Scientist: The target is UPF0298 protein FRX51_05115: MFERQKRLGLLVYLYYNRDAKKLSQYGDKIYHSKKMRYLLLYVNAEGAEQILAEISQLNYVKTVLPSYFTDINQEFVGNLQE

The starting nanobody, numbered sequentially along its chain, is: QVQLQESGGGLVQPGGSLRLSCAASGDVSSILYTGWYRQSPGKQRELVATIWKSGTAQHVYSVKGRFTISRENAKNAWYLQMNSLKPEDTGVYYCHAVLNDLSDSWGQGTQVTVSS

Co-folded model of the target and the binder:
């Protein structure tokens, strides 16, 4: 059985919205909530912990949380604005 | 498949402490990360904290400095140390594990009640 590469959402909470653009190098930007000051990034599940650890050390990042199935269905599509 | 069982909930006064435990069994080597969620009456279940195999841990802002997630690899167990408890921390706390294939498992929940 061929298994597809799985994607994991990372919720990156920011002190300032303007720093969101600095995160594009880490993964695919899916949604940026300017009101809540977070960026949802999709990354390959393989290596996600390393990416999370790197992002969490950035001085402009408040916290990084893995995003999982909630009301917004974050497995493949991480926002409600499609 | 992974089975999760919580323990350690109870009734505590404001300012008190509790330590929640989650024991995992089954295919525990496939666990990618684990965490704790909580659900207060009338609200949606919300993430509290996560911890990865390497020990990388993250907490939501409302509990930083008061709660600490930890893991004990030898026992396939995770813990939530809850200090300085407030009435708003009252709820059912669920252990959660996400596996390498991104499927998940939940425990049945343990009640934490902080009476004011």
């Amino acid at each position: 059985m061929f298994e597809r590469q799985k994607r994991l959402g990372l919720l990156v909470y920011l002190y300032y919205n303007r720093d969101a653009k600095k995160l594009s190098q880490y993964g695919d930007k899916i949604y940026h909530s300017k009101k809540m000051r977070y960026l949802l990034l999709y990354v390959n599940a393989e290596g996600a912990e390393q990416i999370l650890a790197e992002i969490s050390q950035l001085n402009y990042v408040k916290t990084v949380l893995p995003s999982y199935f909630t009301d917004i269905n974050q497995e493949f599509v991480g926002n409600l604005q499609e | 498949q992974v089975q999760l069982q919580e323990s350690g909930g109870g009734l505590v006064q404001p300012g008190g402490s509790l330590r929640l435990s989650c024991a995992a069994s089954g295919d525990v080597s496939s666990i990618l990360y684990t965490g704790w969620y909580r659900q207060s009456p009338g609200k949606q279940r919300e993430l509290v904290a996560t911890i990865w195999k390497s020990g990388t841990a993250q907490h939501v802002y409302s509990v930083k400095g008061r709660f600490t997630i930890s893991r004990e690899n030898a026992k396939n167990a995770w813990y939530l140390q809850m200090n300085s408890l407030k009435p708003e921390d009252t709820g059912v706390y669920y252990c959660h594990a996400v596996l390498n294939d991104l499927s998940d498992s939940w425990g049945q929940g343990t009640q934490v009640t902080v009476s004011s």

Colleague: Structures and outcomes here are computed rather than measured, with each effect resting on how a prediction rates the interface.

Scientist: The first round is W52F/L102R/D104Q. The binder's W52, in CDR2, rests against target L8, A48, E49, L52 and P66. In CDR3, L102 meets target K6 and A45, and D104 hydrogen-bonds to target Y68. Is the result a worse binder?

Colleague: Yes, predicted binding is far worse, so the starting design remains the parent sequence. No reliable pose emerges to show which replacement is responsible.

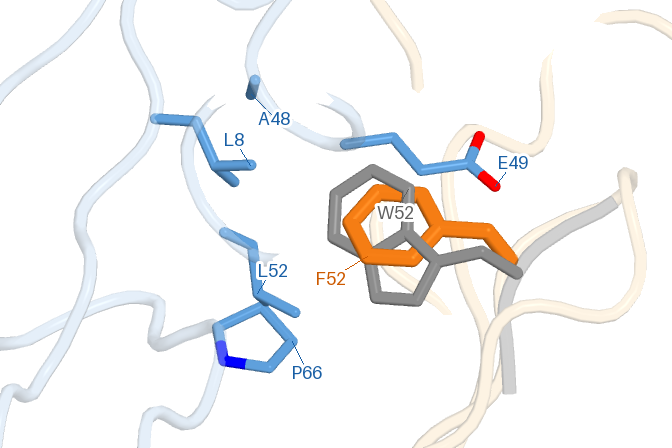
W52F beside target L8, E49, L52 and P66, with the old side chain gray, the new one orange and target residues blue. The close-ups each come from a single predicted structure, whose polar contacts are dashed; the text counts only contacts that most of the models share.

Scientist: Y33 in CDR1 touches target L8 and P66, G55 in CDR2 grazes target E49, and D104 bonds to target Y68. Would Y33W/G55R/D104V tighten or loosen the grip?

Colleague: Loosen it greatly, the prediction says, leaving the pose uncertain. The bulk of tryptophan or arginine may crowd the interface.

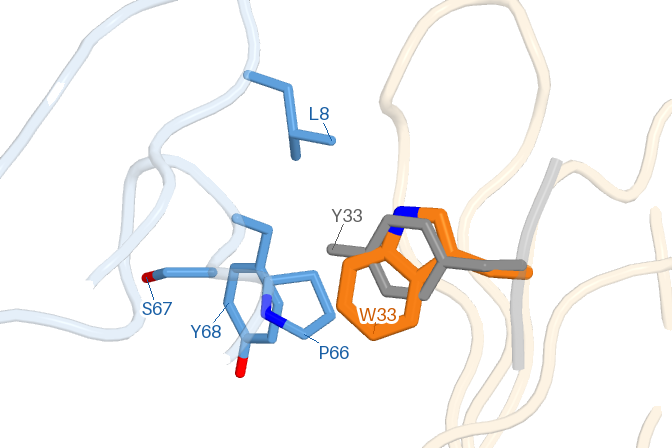
Y33W with target L8, P66 and Y68.

Scientist: With just W52F/L102R, changing the contacts around target L52 and K6, would the binder hold more firmly?

Colleague: No, less firmly in the model, and without a clear pose. The loss is smaller than in round one, suggesting that D104Q is unhelpful in that combination.

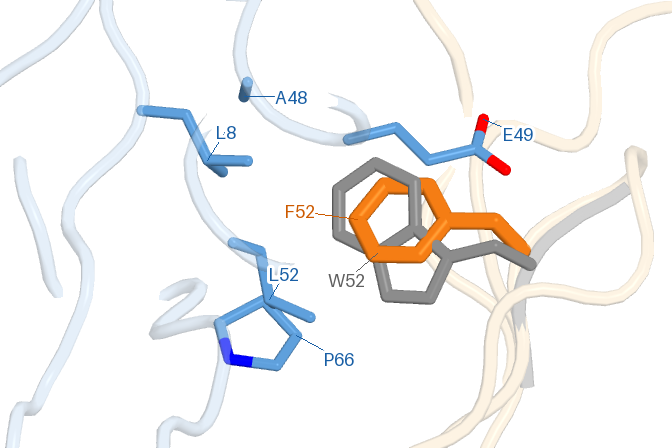
W52F among target L8, A48, E49, L52 and P66.

Scientist: In CDR3, H96 lies against target Y68, and L102 against target K6 and A45. Would H96R/L102F hurt how the binder sticks?

Colleague: Yes, it's predicted to hurt. There is no dependable structure to explain it, though flexible arginine may be a poor substitute for a ring beside that tyrosine.

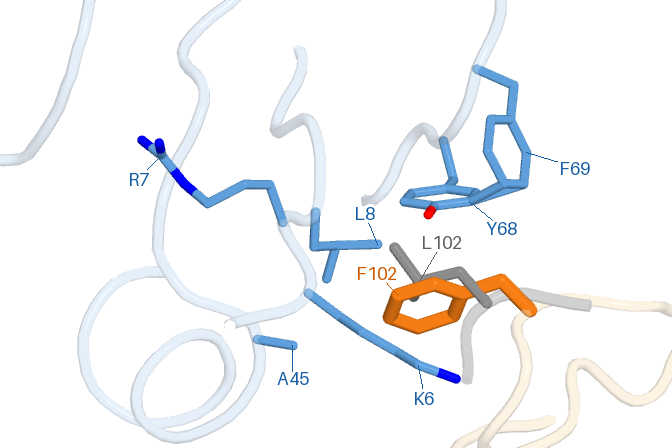
L102F near target K6, R7 and A45.

Scientist: Q58 in CDR2 touches target L52 and V64 and hydrogen-bonds to target T63, while V98 in CDR3 has no consistent partner. Is binding worse after Q58D/V98L?

Colleague: Yes, much worse by prediction, with the placement unresolved. Shorter aspartate may miss the hydrogen bond while putting a charge beside nonpolar residues.

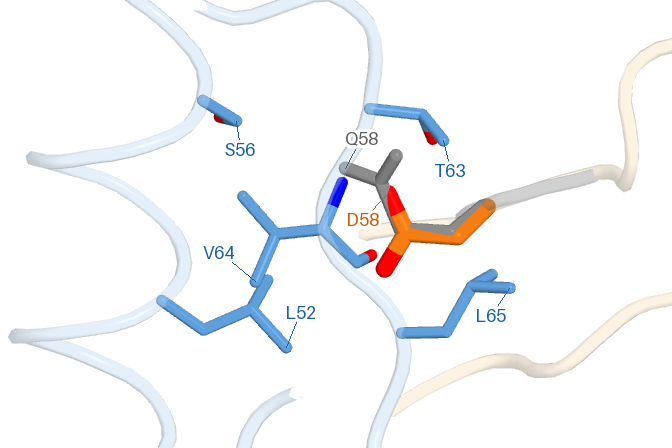
Q58D overlaid on the earlier pose, with target L52, T63 and V64.

Scientist: Would Y33N/L102F tighten or loosen the grip? Binder Y33 covers target L8 and P66, and L102 reaches target K6 and A45.

Colleague: It's expected to loosen it sharply, and no convincing complex forms. Asparagine probably cannot supply the broad packing surface of tyrosine.

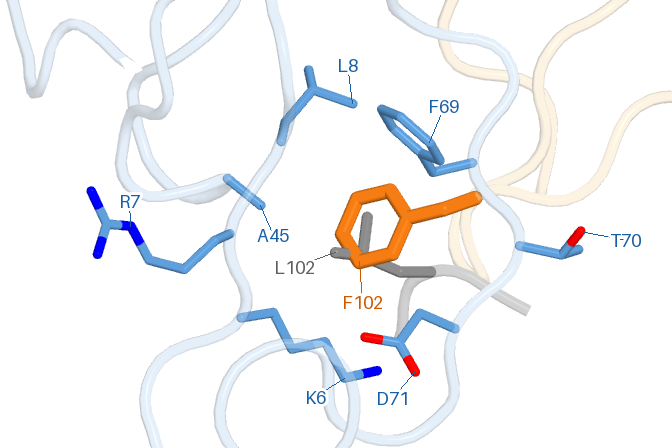
L102F beside target K6, R7, L8 and A45.

Scientist: S54 in CDR2 hydrogen-bonds to target E49 through both backbone and side chain, and D104 bonds to target Y68. With S54A/D104Q, would the binder hold more firmly?

Colleague: Yes, more firmly in the prediction, and this becomes the parent sequence. A54 keeps the backbone bond to target E49, and the backbones of binder K53 and G55 join in. Q104 only brushes target Y68 and T70, while binder Y37 gains contact with that tyrosine and L102 leaves target A45. Alanine may let the loop cradle the glutamate with its backbone, though neither replacement is tested alone.

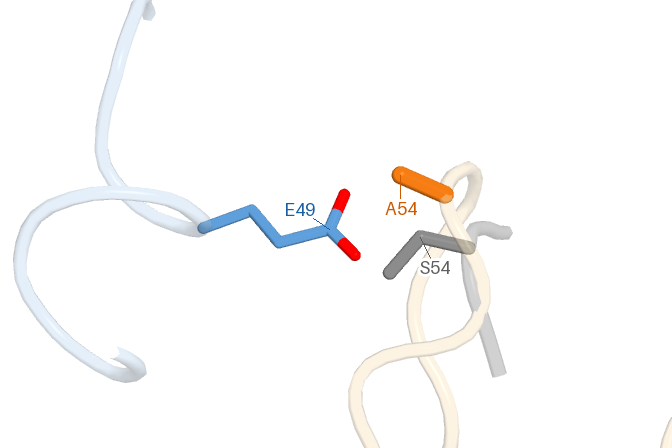
S54A with target E49.

Scientist: Binder L32 in CDR1 skims target L8 and A45. In CDR2, K53 has that backbone bond and H59 grazes target T63. Would L32V/K53M/H59Q hurt binding?

Colleague: Yes, it's predicted to hurt badly. No trustworthy pose results, and those light or backbone contacts don't explain so large a loss.

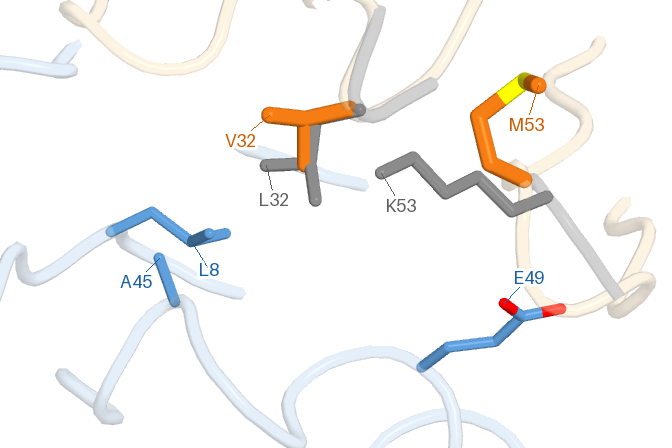
K53M and L32V overlaid on the earlier pose, with target L8, A45 and E49.

Scientist: Binder Y33 now rests on target P66, and L102 on target K6. Is Y33S/L102S a worse binder than the parent sequence?

Colleague: Yes, far worse as modelled, with no settled placement. Two small polar side chains probably give up too much packing surface.

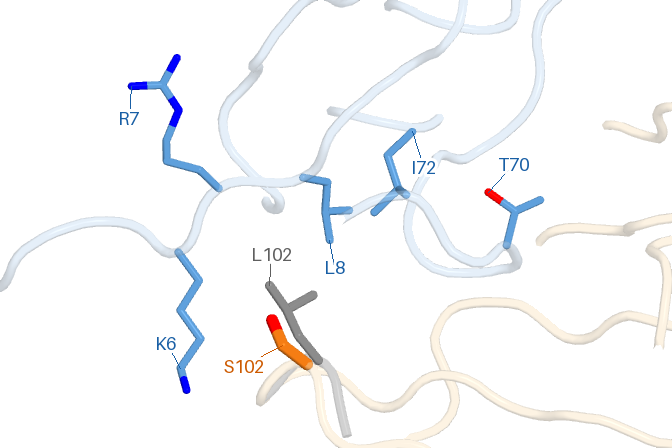
L102S near target K6, R7 and L8.

Scientist: Would L32R/L102A tighten or loosen the grip? The first leucine lightly meets target L8 and A45, and the second leans on target K6.

Colleague: Loosen it, by prediction. R32 settles against target L8, but A102 hardly reaches target K6. The new contact may not repay the packing that alanine gives up.

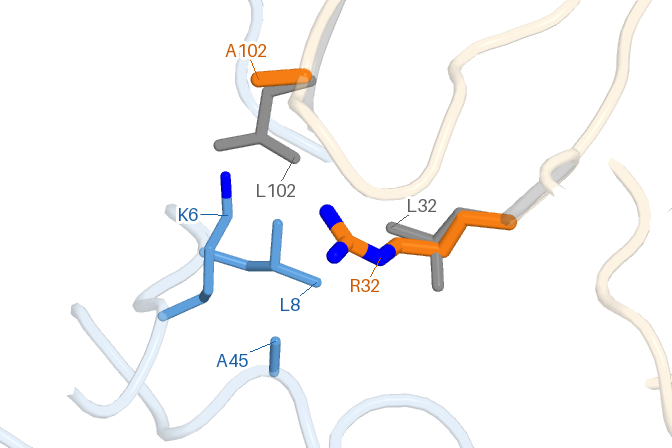
L102A and L32R with target K6, L8 and A45, the old binder overlaid on the new pose.

Scientist: Binder W52 fills the patch around target L8, L52 and P66. T56, also in CDR2, hydrogen-bonds to target E49 and touches target A53. With W52R/T56Y, would the hold be firmer?

Colleague: No, the computed hold is far weaker and the pose unclear. Arginine puts charge into a largely nonpolar patch, and tyrosine may be too long to reproduce threonine's side-chain bond.

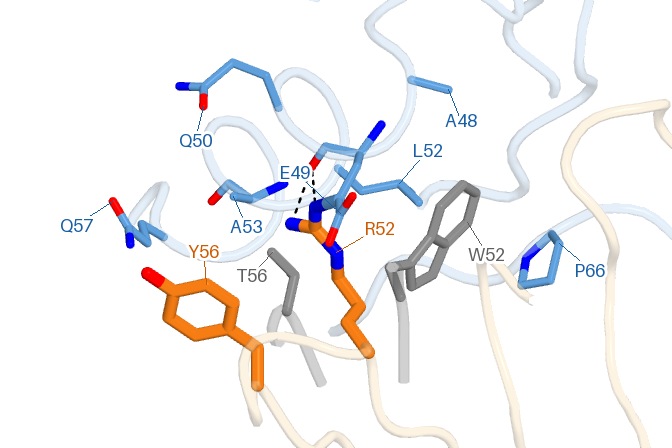
W52R and T56Y with target E49, L52, A53 and P66.

Scientist: T50 in CDR2 sits against target P66. Binder L32 only skims target L8 and A45, as CDR3's D101 does target K6. Would L32G/T50V/D101T hurt binding?

Colleague: Yes, severely, according to the prediction. Without a credible pose the cause is open, but glycine may make CDR1 too flexible, and valine removes threonine's hydroxyl.

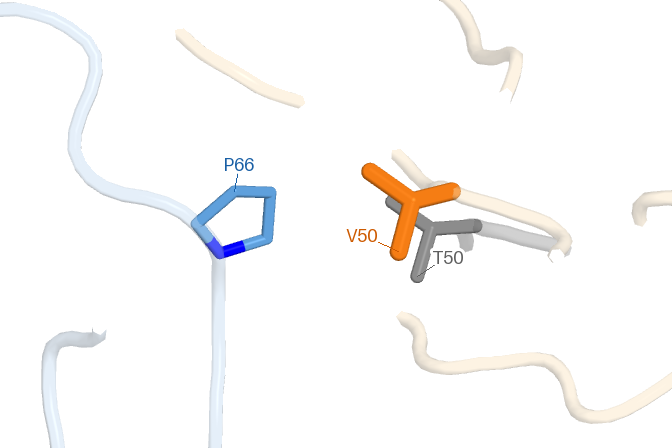
T50V beside target P66.

Scientist: W52F/A54S changes the tryptophan spanning target L8, A48, E49, L52 and P66, and the alanine whose backbone bonds to target E49. Is binding worse?

Colleague: Yes, it's predicted to be worse. F52 retains only target E49 and L52. S54 bonds to that glutamate through its side chain, but the backbone bonds from binder residues 53 through 56 disappear. Both the smaller ring and the altered loop plausibly contribute.

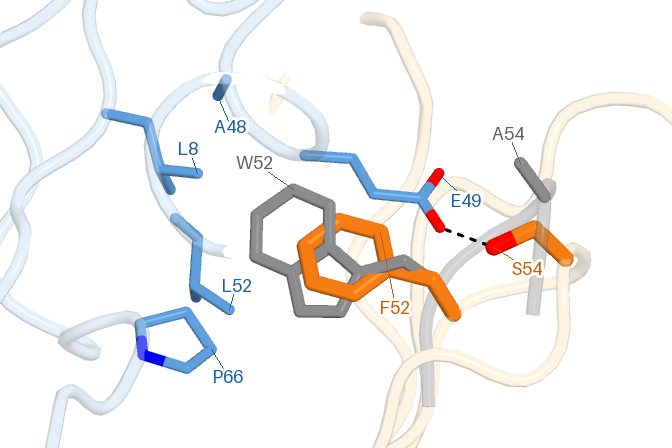
W52F and A54S with target L8, E49, L52 and P66.

Scientist: Binder Y33 touches target P66, while G55 and T56 hydrogen-bond to target E49. Would Y33M/G55L/T56P tighten or loosen the grip?

Colleague: Loosen it greatly in the model, which finds no clear arrangement. Proline lacks both the backbone NH and the hydroxyl of threonine, and leucine may resist a turn that glycine allows.

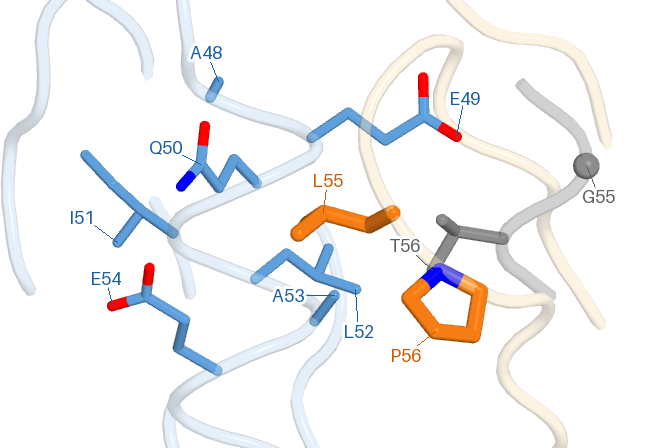
T56P and G55L overlaid on the earlier pose, with target E49, L52 and A53.

Scientist: Binder T50 contacts target P66, and A54 offers its backbone to target E49. With T50I/A54K, would the binder hold more firmly?

Colleague: No, less firmly, as computed. Both contacts survive, and K54 also lies along the glutamate, but binder T56 loses target A53 and Q58 loses its bond to target T63. The larger side chains may displace their neighbours.

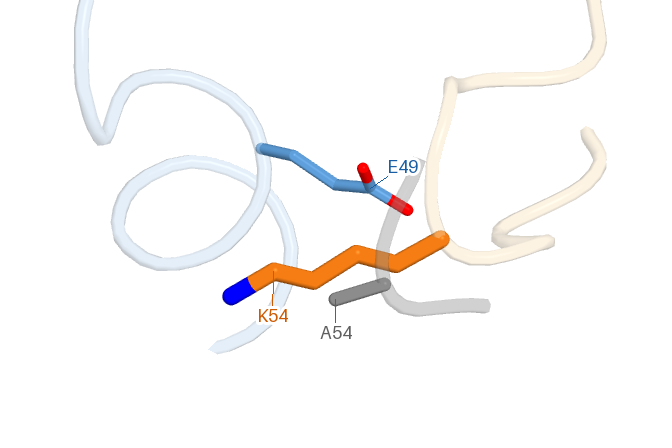
A54K with target E49.

Scientist: Binder L32 grazes target L8 and A45, H59 brushes target T63, and L102 rests on target K6. Would L32Y/H59F/L102F hurt how the binder sticks?

Colleague: No, it's actually predicted to help, and it becomes the parent sequence. Y32 meets target A45 and hydrogen-bonds to its backbone, F59 makes a backbone bond to target T63, and F102 spreads over target K6, R7 and A45. In the framework, L47 gains target P66 and K64 bonds to the backbone of target K62, although W52 loses target A48 and Q58 its bond to target T63. The rings probably fill out the interface together. L102F also appears in two losing combinations, so it can't take the credit alone.

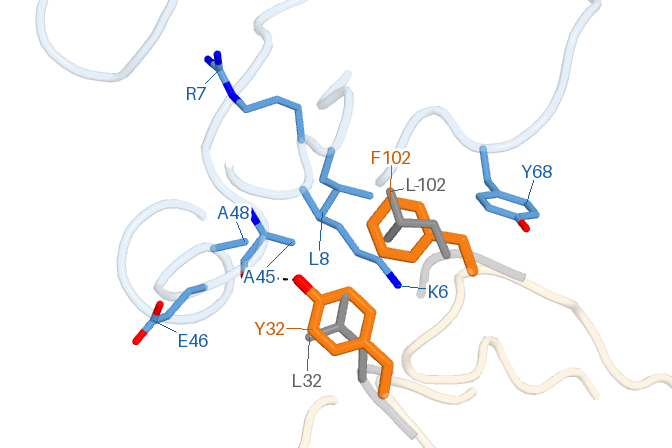
L102F and L32Y with target K6, R7 and A45.

Scientist: Binder A54 and F59 make backbone bonds to target E49 and T63, and F102 covers target K6, R7 and A45. Is binding worse after A54S/F59H/F102M?

Colleague: Yes, far worse in the prediction, and the pose shifts. M102 misses target R7, H59 scarcely meets target T63, and binder residues 54 and 56 lose their backbone bonds to target E49. Several anchors seem to weaken at once.

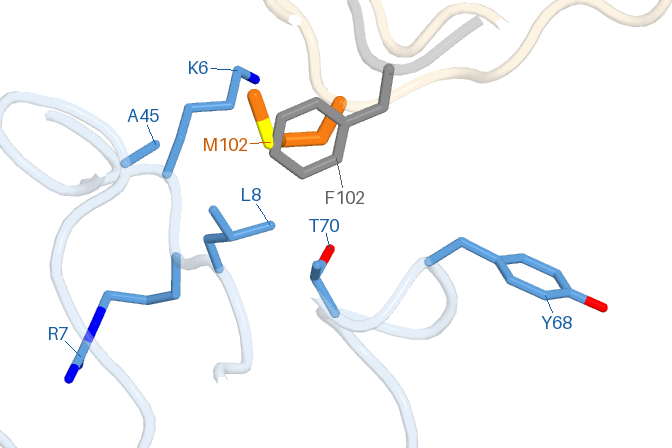
F102M near target K6, R7 and A45.

Scientist: Binder Y32 bonds to target A45, Y33 lies on target P66, and the backbone of CDR3's N100 bonds to target K6. Would Y32S/Y33F/N100F tighten or loosen the grip?

Colleague: It's expected to loosen it drastically, with no reliable pose. Serine probably can't match tyrosine's reach, though the lost hydroxyl at 33 or added bulk at 100 could also matter.

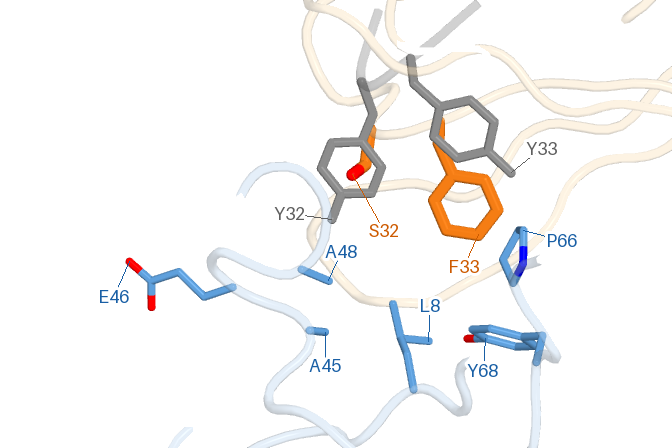
Y33F and Y32S with target L8, A45 and P66.

Scientist: A54S/F59H/F102L restores the starting residues at the contacts with target E49, with T63, and with K6, R7 and A45. Would the binder hold more firmly?

Colleague: No, far less firmly, as modelled. L102 keeps target K6 and A45 but misses R7, the backbone bonds from binder residues 54, 56 and 59 go, and W52 loses target L8. Y32 and Q104 apparently cannot sustain the gains by themselves.

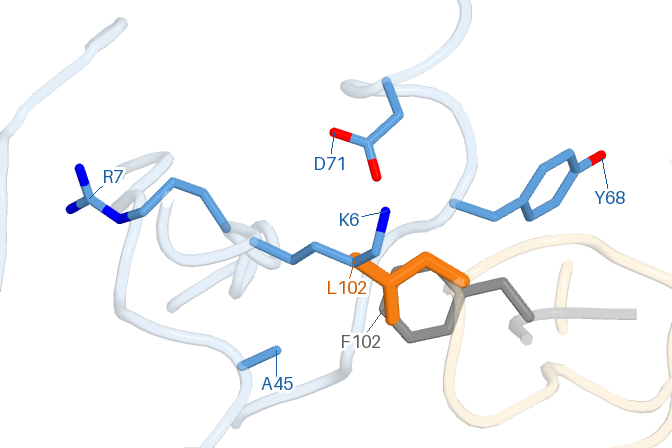
F102L beside target K6, R7 and A45.

Scientist: Which design comes out best overall?

Colleague: The one carrying L32Y/S54A/H59F/L102F/D104Q. It is predicted to bind far better than the start, with moderate confidence in its interface: QVQLQESGGGLVQPGGSLRLSCAASGDVSSIYYTGWYRQSPGKQRELVATIWKAGTAQFVYSVKGRFTISRENAKNAWYLQMNSLKPEDTGVYYCHAVLNDFSQSWGQGTQVTVSS

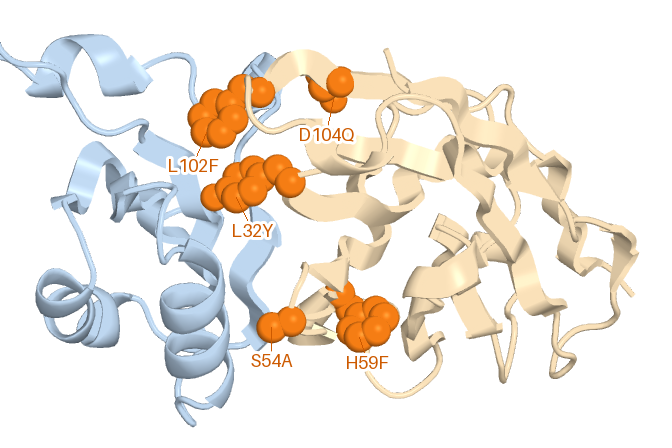
The whole final complex, with the target pale blue, the binder pale orange and side chains that differ from the start as orange spheres.

Scientist: What does this target want from a binder?

Colleague: The predictions favor tryptophan at 52 over target L8, L52 and P66, with binder Y33, L47 and T50 also surrounding that proline. They favor a compact CDR2 turn of A54, G55 and T56, offering backbone groups and a threonine hydroxyl to target E49. Around this core, they favor aromatics as a set: Y32 at target A45, F59 with its backbone at target T63, and F102 across target K6, R7 and A45. Neutral Q58 and Q104 lie against target L52 and Y68, while framework Y61 meets target Y15 and K62.

The predictions disfavor combinations that shrink 52 or 102, put charge at 52 or 58, replace Y33, or add bulk or proline to the turn. Since every round changes several residues, each single-position preference remains an inference.